# Side-chain swaps in a minibinder against a tail fiber assembly protein

The target is a tail fiber assembly protein from Escherichia coli.

Target sequence: MDMCFSATTLAFYPLDMKDGYIAAGTWPDDIVKLTDSERDKYWMKPAPEGKELGSVKGRPAWVNVTLPTHEELVHQAEVKKVFLISEVKSETEMLRTRLALKRIKPDEEALLNAWFDYLDALEMVDISSAPDIEWPTPPAVQAR

Starting binder: EPFEPITKEELELMLAKYLFAGVITWSEYYRTIRLYEFDKKRQGGKELPVVFFLKALRDYVDFRRAEIAAQ

Predicted complex (target, then binder):
């Protein structure tokens, strides 16, 4: 498969999909076609330890990862907090429905209460304390 | 092919799922958000049909999950 790369977006573009990208207006101006060696080295490959995908002279390269600042660590903790709260909503959807229909069983109601105890603990997490955060444990993980 | 647009918030939650499953790194998370923002800006701020973007991401995630399972 012929592969292209853009240093502006740091992304790979299959050449056979070019017309679709052009129609969407998302084909970068700085596209370069990769050699087979470059494609095999960088496309769909995890970066080596301590490295991330970057560019040198418009072509893909493994570059050093920079250490996150405190502000970045706080943002990363916020991303985790928001994600875990969203997972509580998803995990409790059926239990909340059964409660609303008055079809909840005693063990289901206990599990739903445990999920809300977990949610309360999540909401109390102080992300400004990143990276020194003790994350609460969800009920479903404990039951396994 | 026409595709439902994805909001930045929807993308962030999807990427967080992959991130905390160990399938993508923070670098890949931030690069994907920057790509979304770049493409959205080029389209005048409209939410994009992200079929090509989402396909490439799903193929990579599937590859990473298979690689992790083989360990």
């Amino acid at each position: 498969m012929d592969m292209c790369f853009s240093a502006t977006t740091l992304a790979f573009y299959p050449l056979d999909m070019k017309d679709g990208y052009i129609a969407a207006g998302t084909w970068p101006d700085d596209i370069v076609k990769l050699t087979d060696s470059e494609r095999d080295k960088y496309w769909m490959k995890p970066a080596p330890e301590g490295k991330e995908l970057g560019s040198v002279k418009g072509r893909p390269a493994w570059v050093n990862v920079t250490l996150p600042t405190h502000e970045e660590l706080v943002h990363q903790a916020e991303v985790k907090k928001v994600f875990l709260i969203s997972e509580v909503k998803s995990e409790t959807e059926m239990l909340r429905t059964r409660l609303a229909l008055k079809r909840i069983k005693p063990d289901e109601e206990a599990l739903l209460n445990a999920w809300f105890d977990y949610l309360d603990a999540l909401e109390m997490v102080d992300i400004s304390s990143a990276p020194d955060i003790e994350w609460p444990t969800p009920p479903a993980v404990q039951a396994r | 092919e026409p595709f439902e647009p994805i909001t930045k918030e929807e993308l962030e939650l999807m990427l967080a799922k992959y991130l905390f499953a160990g399938v993508i790194t923070w670098s890949e998370y931030y690069r994907t958000i920057r790509l979304y923002e770049f493409d959205k800006k080029r389209q005048g701020g409209k939410e994009l049909p992200v079929v090509f973007f989402l396909k490439a991401l799903r193929d990579y995630v599937d590859f990473r999950r298979a690689e992790i399972a083989a360990q």

All structures and binding outcomes here are computed predictions, with no measurements behind them.

## Contacts along the binder's helices

The first mutant combines D39N in helix 2, where aspartate rests against target T26, with E47S at a loop position that has no lasting target contact. Under these swaps, the predicted interface becomes neither stronger nor weaker, so the starting design remains the running best. N39 only grazes target Y21 and T26, and S47 stays free, suggesting that neither negative charge is essential.

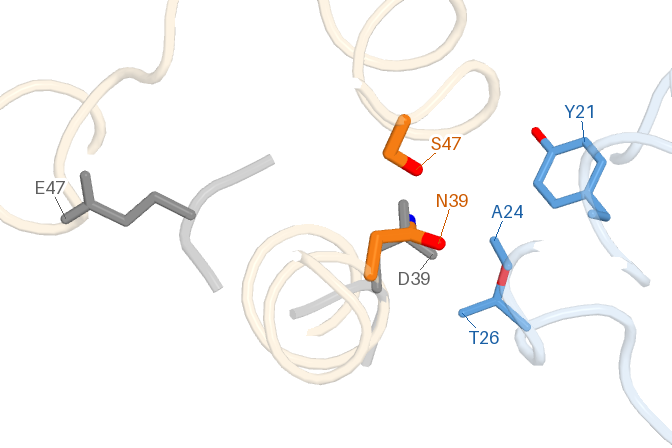
D39N and E47S near target Y21, A24 and T26, with the old binder overlaid on the new pose, old side chains gray, new ones orange and target residues blue. In every panel, a dashed line is a polar contact in that particular model; the discussion ignores those that don't recur across predictions.

F20Y alters a helix 1 ring lying against target V79, K80 and F83, while Y60I replaces a helix 3 ring touching target M44. Upon these swaps, the complex is predicted to form less readily. Y20 loses target V79 and I60 has no steady partner, so reduced nonpolar contact at either site could be responsible.

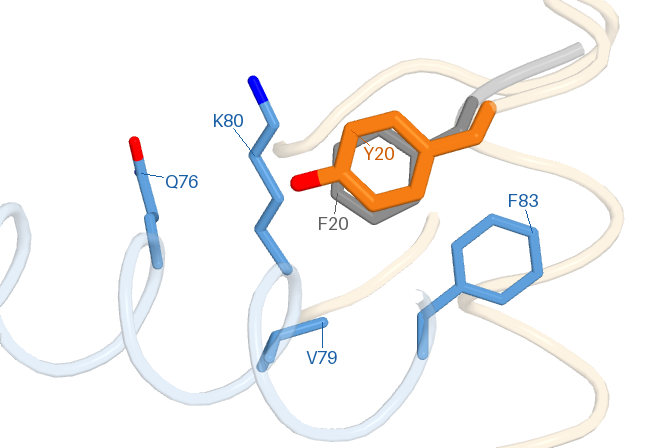
F20Y beside target Q76, V79, K80 and F83.

W26Q replaces the helix 2 tryptophan that meets target Q76 and V79, and E67D shortens a helix 3 residue that skims target P46. This mutant's predicted binding falls far below that of the running best. No reliable bound structure emerges. Losing the broad indole surface is a plausible cause, although the swaps are not separated.

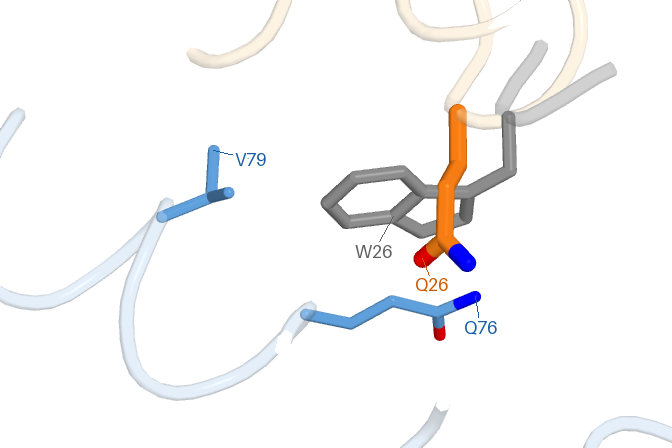
W26Q overlaid on the earlier design's pose, with target Q76 and V79.

Binder R31, in helix 2, hydrogen-bonds to the backbone of target L10 and lies against L10 and L53. The R31V swap is predicted to hurt binding greatly. Valine only brushes target L10 and A11, and binder F38 trades target T9 for Y21. The short side chain cannot supply the hydrogen bond and probably lacks the reach to fill this site.

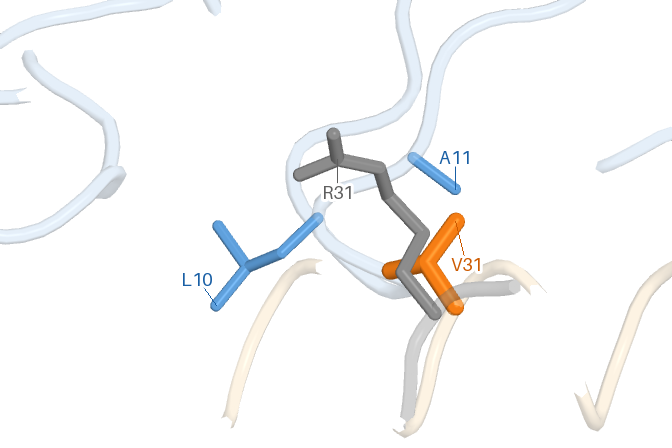
R31V near target L10 and A11, with the old binder overlaid on the new pose.

F63W enlarges a helix 3 ring that touches target M44. Its computed binding is on par with that of the running best, and the swap is not kept. W63 meets target P46 instead, apparently exchanging one nonpolar contact for a comparable one.

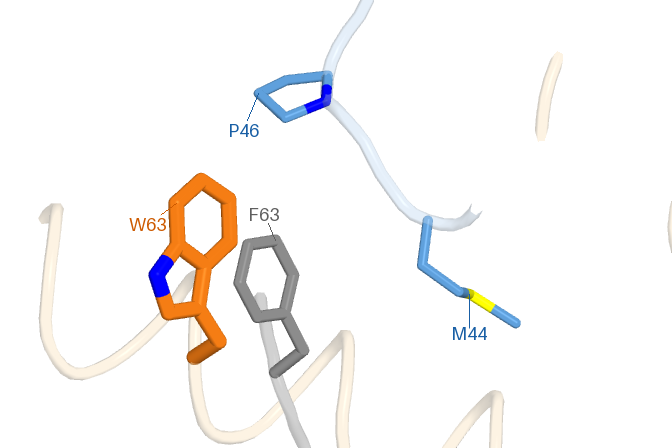
F63W beside target M44 and P46.

## Helix 2 and its flanking contacts

R31E reverses the charge facing target L10 and L53, while Q43R replaces a helix 2 glutamine that hydrogen-bonds to the backbone of target A24 and G25. Under these swaps, the modelled interface becomes far weaker. The binder shifts, E31 makes only glancing contact with target F12, and R43 finds no stable partner. Losing backbone hydrogen bonds at both sites may loosen the helix.

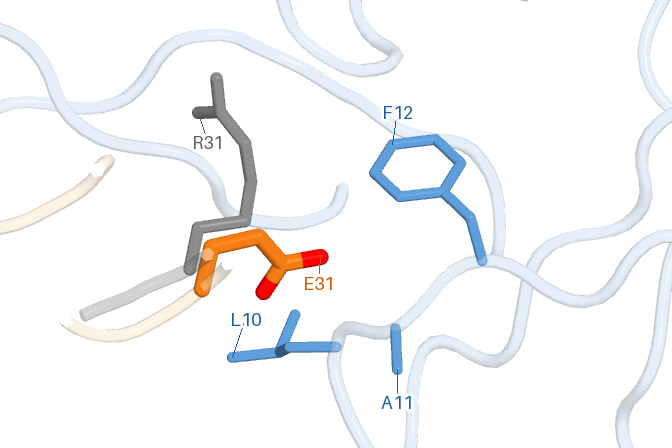
R31E near target L10, A11 and F12, with the old binder overlaid on the new pose.

The next mutant pairs R31D, at the contact with target L10 and L53, with Y60W, at target M44. The complex is expected to form far less readily. W60 retains its partner, but D31 merely skims target T9 and A11, and binder F38 loses T9. The resemblance to R31V points toward the short aspartate without clearing the tryptophan.

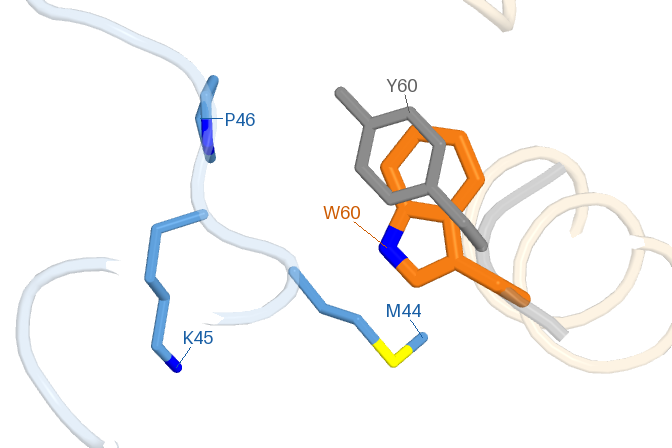
Y60W beside target M44, K45 and P46.

R31Y and D39Y put tyrosines in place of the arginine at target L10 and L53 and the aspartate at target T26. In the prediction, this mutant greatly underperforms the running best. Y39 gains a hydrogen bond to the target T26 backbone, but Y31 moves to target A11, and the binder shifts, its K17 and F52 losing target F83 and M17, respectively. The rigid rings may not fit the original arrangement.

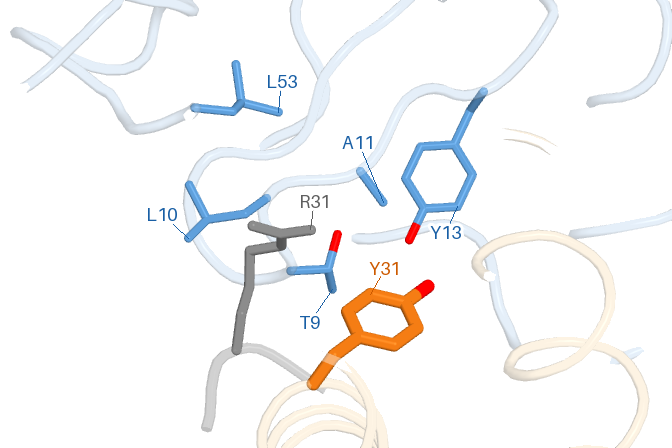
R31Y among target T9, L10, A11, Y13 and L53.

D39N, at target T26, is next combined with Y60R, which removes the ring at target M44. The pair is neutral for predicted binding and is not kept. N39 holds its partner, R60 has no persistent contact, and binder F38 gains target P28. The ring at position 60 thus appears dispensable in this combination.

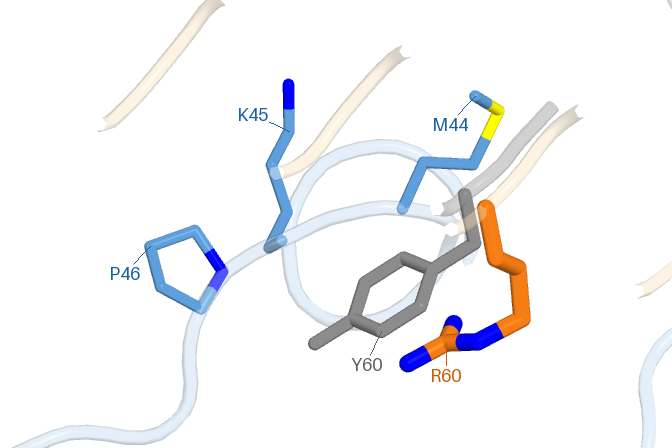
Y60R near target M44, K45 and P46.

R31I and D39H again replace the residues facing target L10 and L53 and target T26. Computed binding is level with that of the running best, which is still the starting design. I31 keeps contact with target L10 without the hydrogen bond, while H39 hydrogen-bonds to target Y13 and T26 and also touches Y21. Isoleucine may preserve enough packing, or histidine may offset a loss.

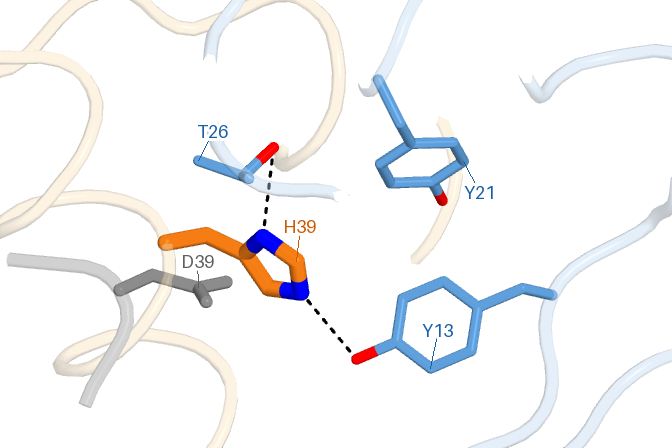
D39H among target Y13, Y21 and T26.

K17V shortens a helix 1 lysine lying against target F83, and R31F replaces the arginine at target L10 and L53. Under these swaps, the predicted interface becomes far weaker. The binder cannot be placed with confidence, so no new contacts can be assigned. As with R31Y, a ring may suit position 31 poorly, though neither mutant isolates it.

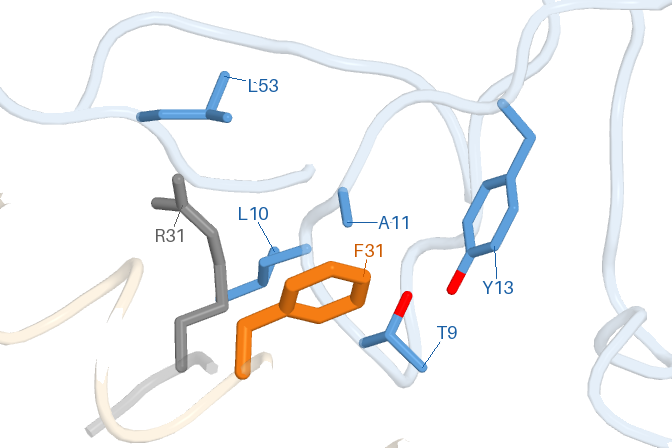
R31F with target T9, L10, A11, Y13 and L53.

## The loops, helix 3 and the end of helix 2

D39N, at target T26, is now paired with P49K, at a loop position with no steady target contact. Upon these swaps, the complex is predicted to form more readily, and this mutant becomes the running best. N39 keeps its partner and K49 remains free, while binder L35, F38 and Q43 gain target A11, P28 and T26, respectively. Earlier pairs containing D39N are neutral, so the loop change may help helix 2 settle, but P49K is not tested alone.

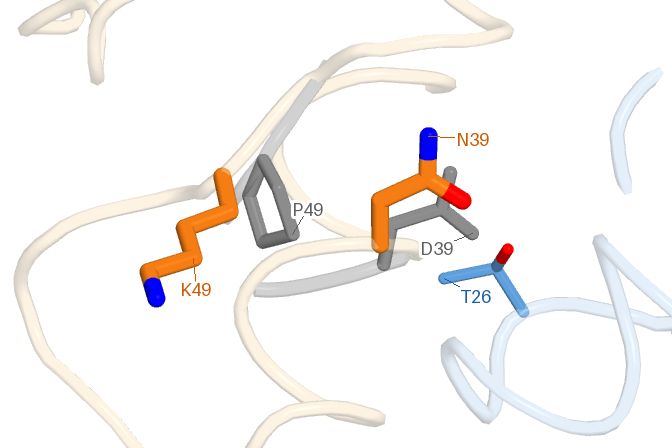
D39N and P49K with target T26.

R64W replaces a helix 3 arginine resting on target P46. This mutant's modelled binding underperforms the new running best. W64 touches target K45 and P46, and binder L13 and R34 gain contacts, but binder Q43 loses its hydrogen bond to target A24 and binder F52 leaves target M17 and Y21. These distant losses may outweigh the gains.

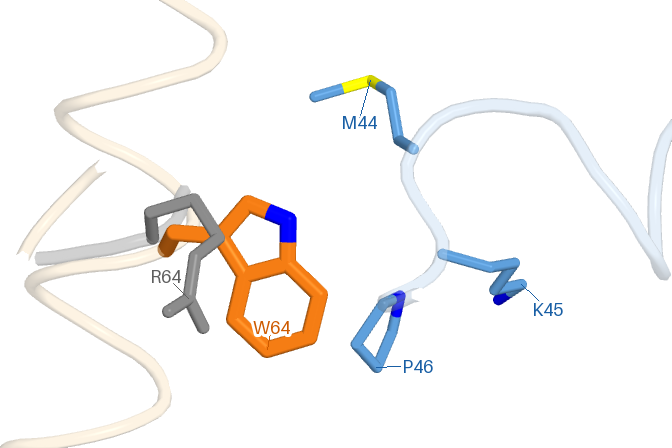
R64W beside target M44, K45 and P46.

Y60F removes the hydroxyl from the ring at target M44. The swap is predicted to hurt binding. F60 scarcely reaches that methionine, and binder R31 loses its hydrogen bond to target L10. Because the Y60R mutant tolerates losing the methionine contact, the distant change may matter more, though the contacts do not show how it arises.

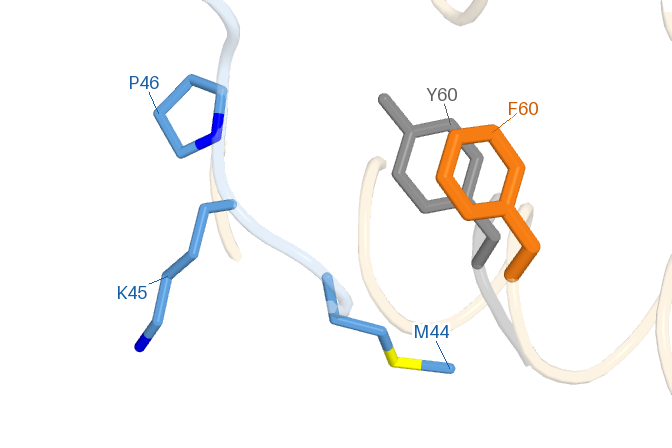
Y60F beside target M44, K45 and P46.

A16W enlarges a helix 1 alanine facing target F83, while R42F replaces a helix 2 arginine that hydrogen-bonds to the backbone of target G25 and W27. Expected binding is far weaker than that of the running best. W16 touches target V79 and F83, and F42 lies against target G25 and T26 but cannot hydrogen-bond. Binder Y30 and Q43 also lose their bonds to target H75 and A24, so the added bulk seems a poor substitute for polar contacts.

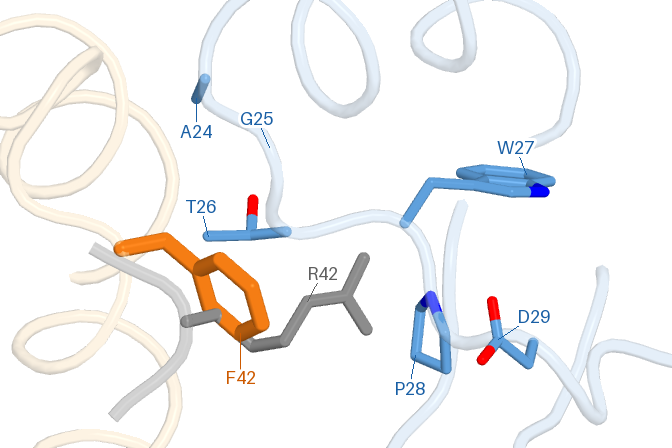
R42F beside the target segment from A24 to D29.

W26H shrinks the ring at target Q76 and V79, and R42L removes the arginine bonded to target G25 and W27. Under these swaps, the computed interface becomes far weaker. No dependable bound arrangement is found. Less buried surface and lost hydrogen bonding are both plausible causes.

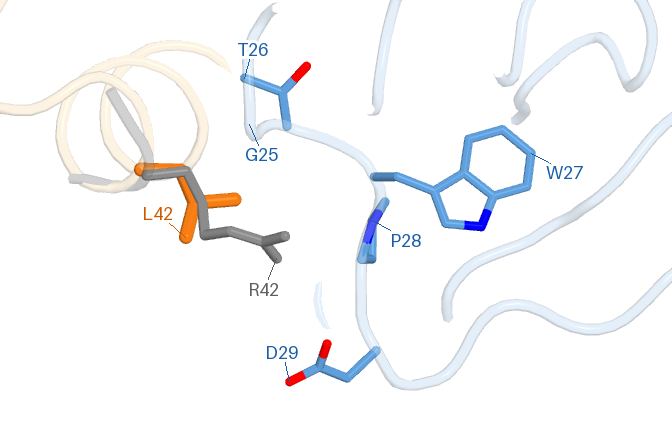
R42L with the target segment from G25 to D29.

F38Y adds a hydroxyl to the helix 2 ring that meets target T8, T9 and P28. The complex is predicted to form about as readily as before, and the running best is unchanged. Y38 keeps the same partners, which suggests that the ring does the work.

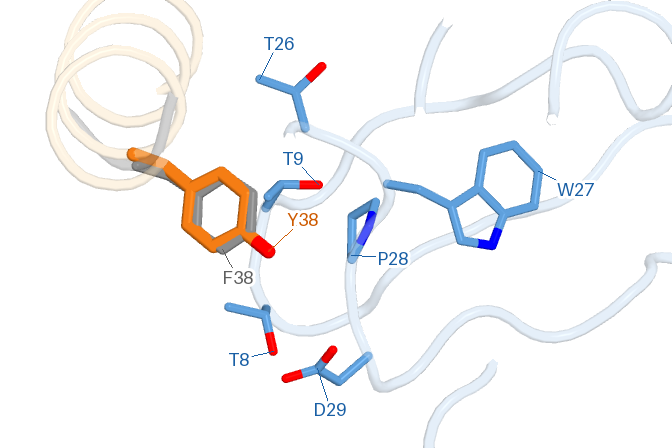
F38Y among target T8, T9, T26, W27, P28 and D29.

F53P replaces a loop phenylalanine that has no lasting target contact. This mutant's predicted binding outperforms the running best, and the swap is kept. P53 meets target Y21. Binder F52 leaves target M17, G20 and Y21, while binder P2 and F3 move onto M17, with F3 also reaching G20. Proline restricts the backbone and may reshape the loop so that the binder's N-terminus can cover this patch.

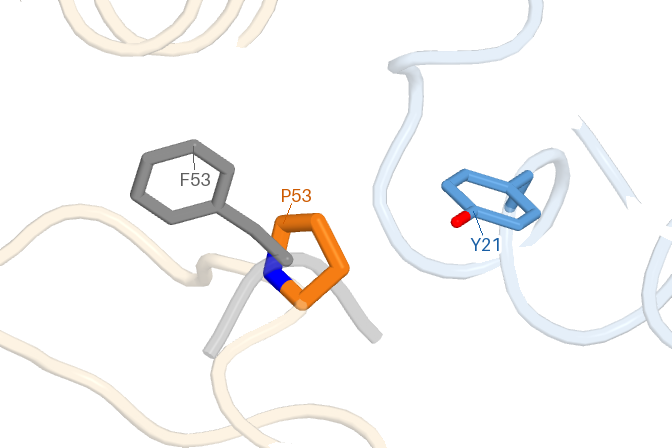
F53P beside target Y21.

## The whole interface

The overall best design carries D39N, P49K and F53P. Its predicted binding is far better than that of the starting design, and its interface is modelled with confidence.

Final binder: EPFEPITKEELELMLAKYLFAGVITWSEYYRTIRLYEFNKKRQGGKELKVVFPLKALRDYVDFRRAEIAAQ

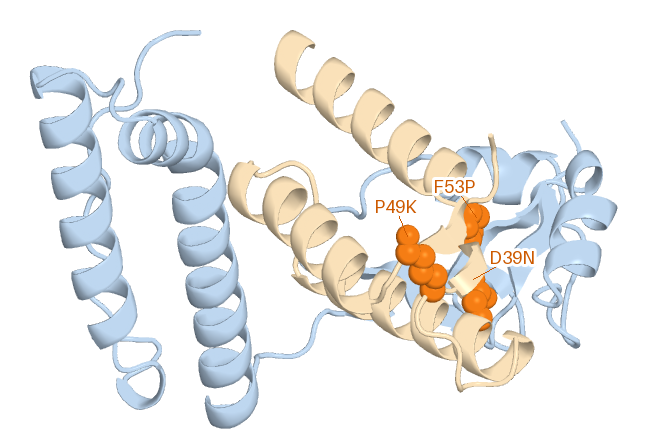
The final complex, with the target pale blue, the binder pale orange and side chains that differ from the start as orange spheres.

The predictions favor nonpolar surface against the target helix bearing V79 and F83, supplied by binder A16, K17, F20, W26 and Y29. Along helix 2, they favor side chains that hydrogen-bond: R31, R42 and Q43 reach the target backbone, while S27 and Y30 meet target E52 and H75. Position 38 accepts phenylalanine or tyrosine. In helix 3, Y60, an aromatic residue at 63 and R64 suit target M44 and P46. Away from these helices, the predictions favor proline at 53, with P2 and F3 covering the patch around target M17, and lysine at 49 when paired with N39.

The predictions disfavor valine at 31, phenylalanine at 60 and tryptophan at 64, each tested alone. Paired swaps also argue, less directly, against acidic or aromatic residues at 31 and against replacing W26 or R42. The only replacement tolerated at 31 is isoleucine alongside H39, so arginine, with its reach to the target backbone, remains the best-supported choice there.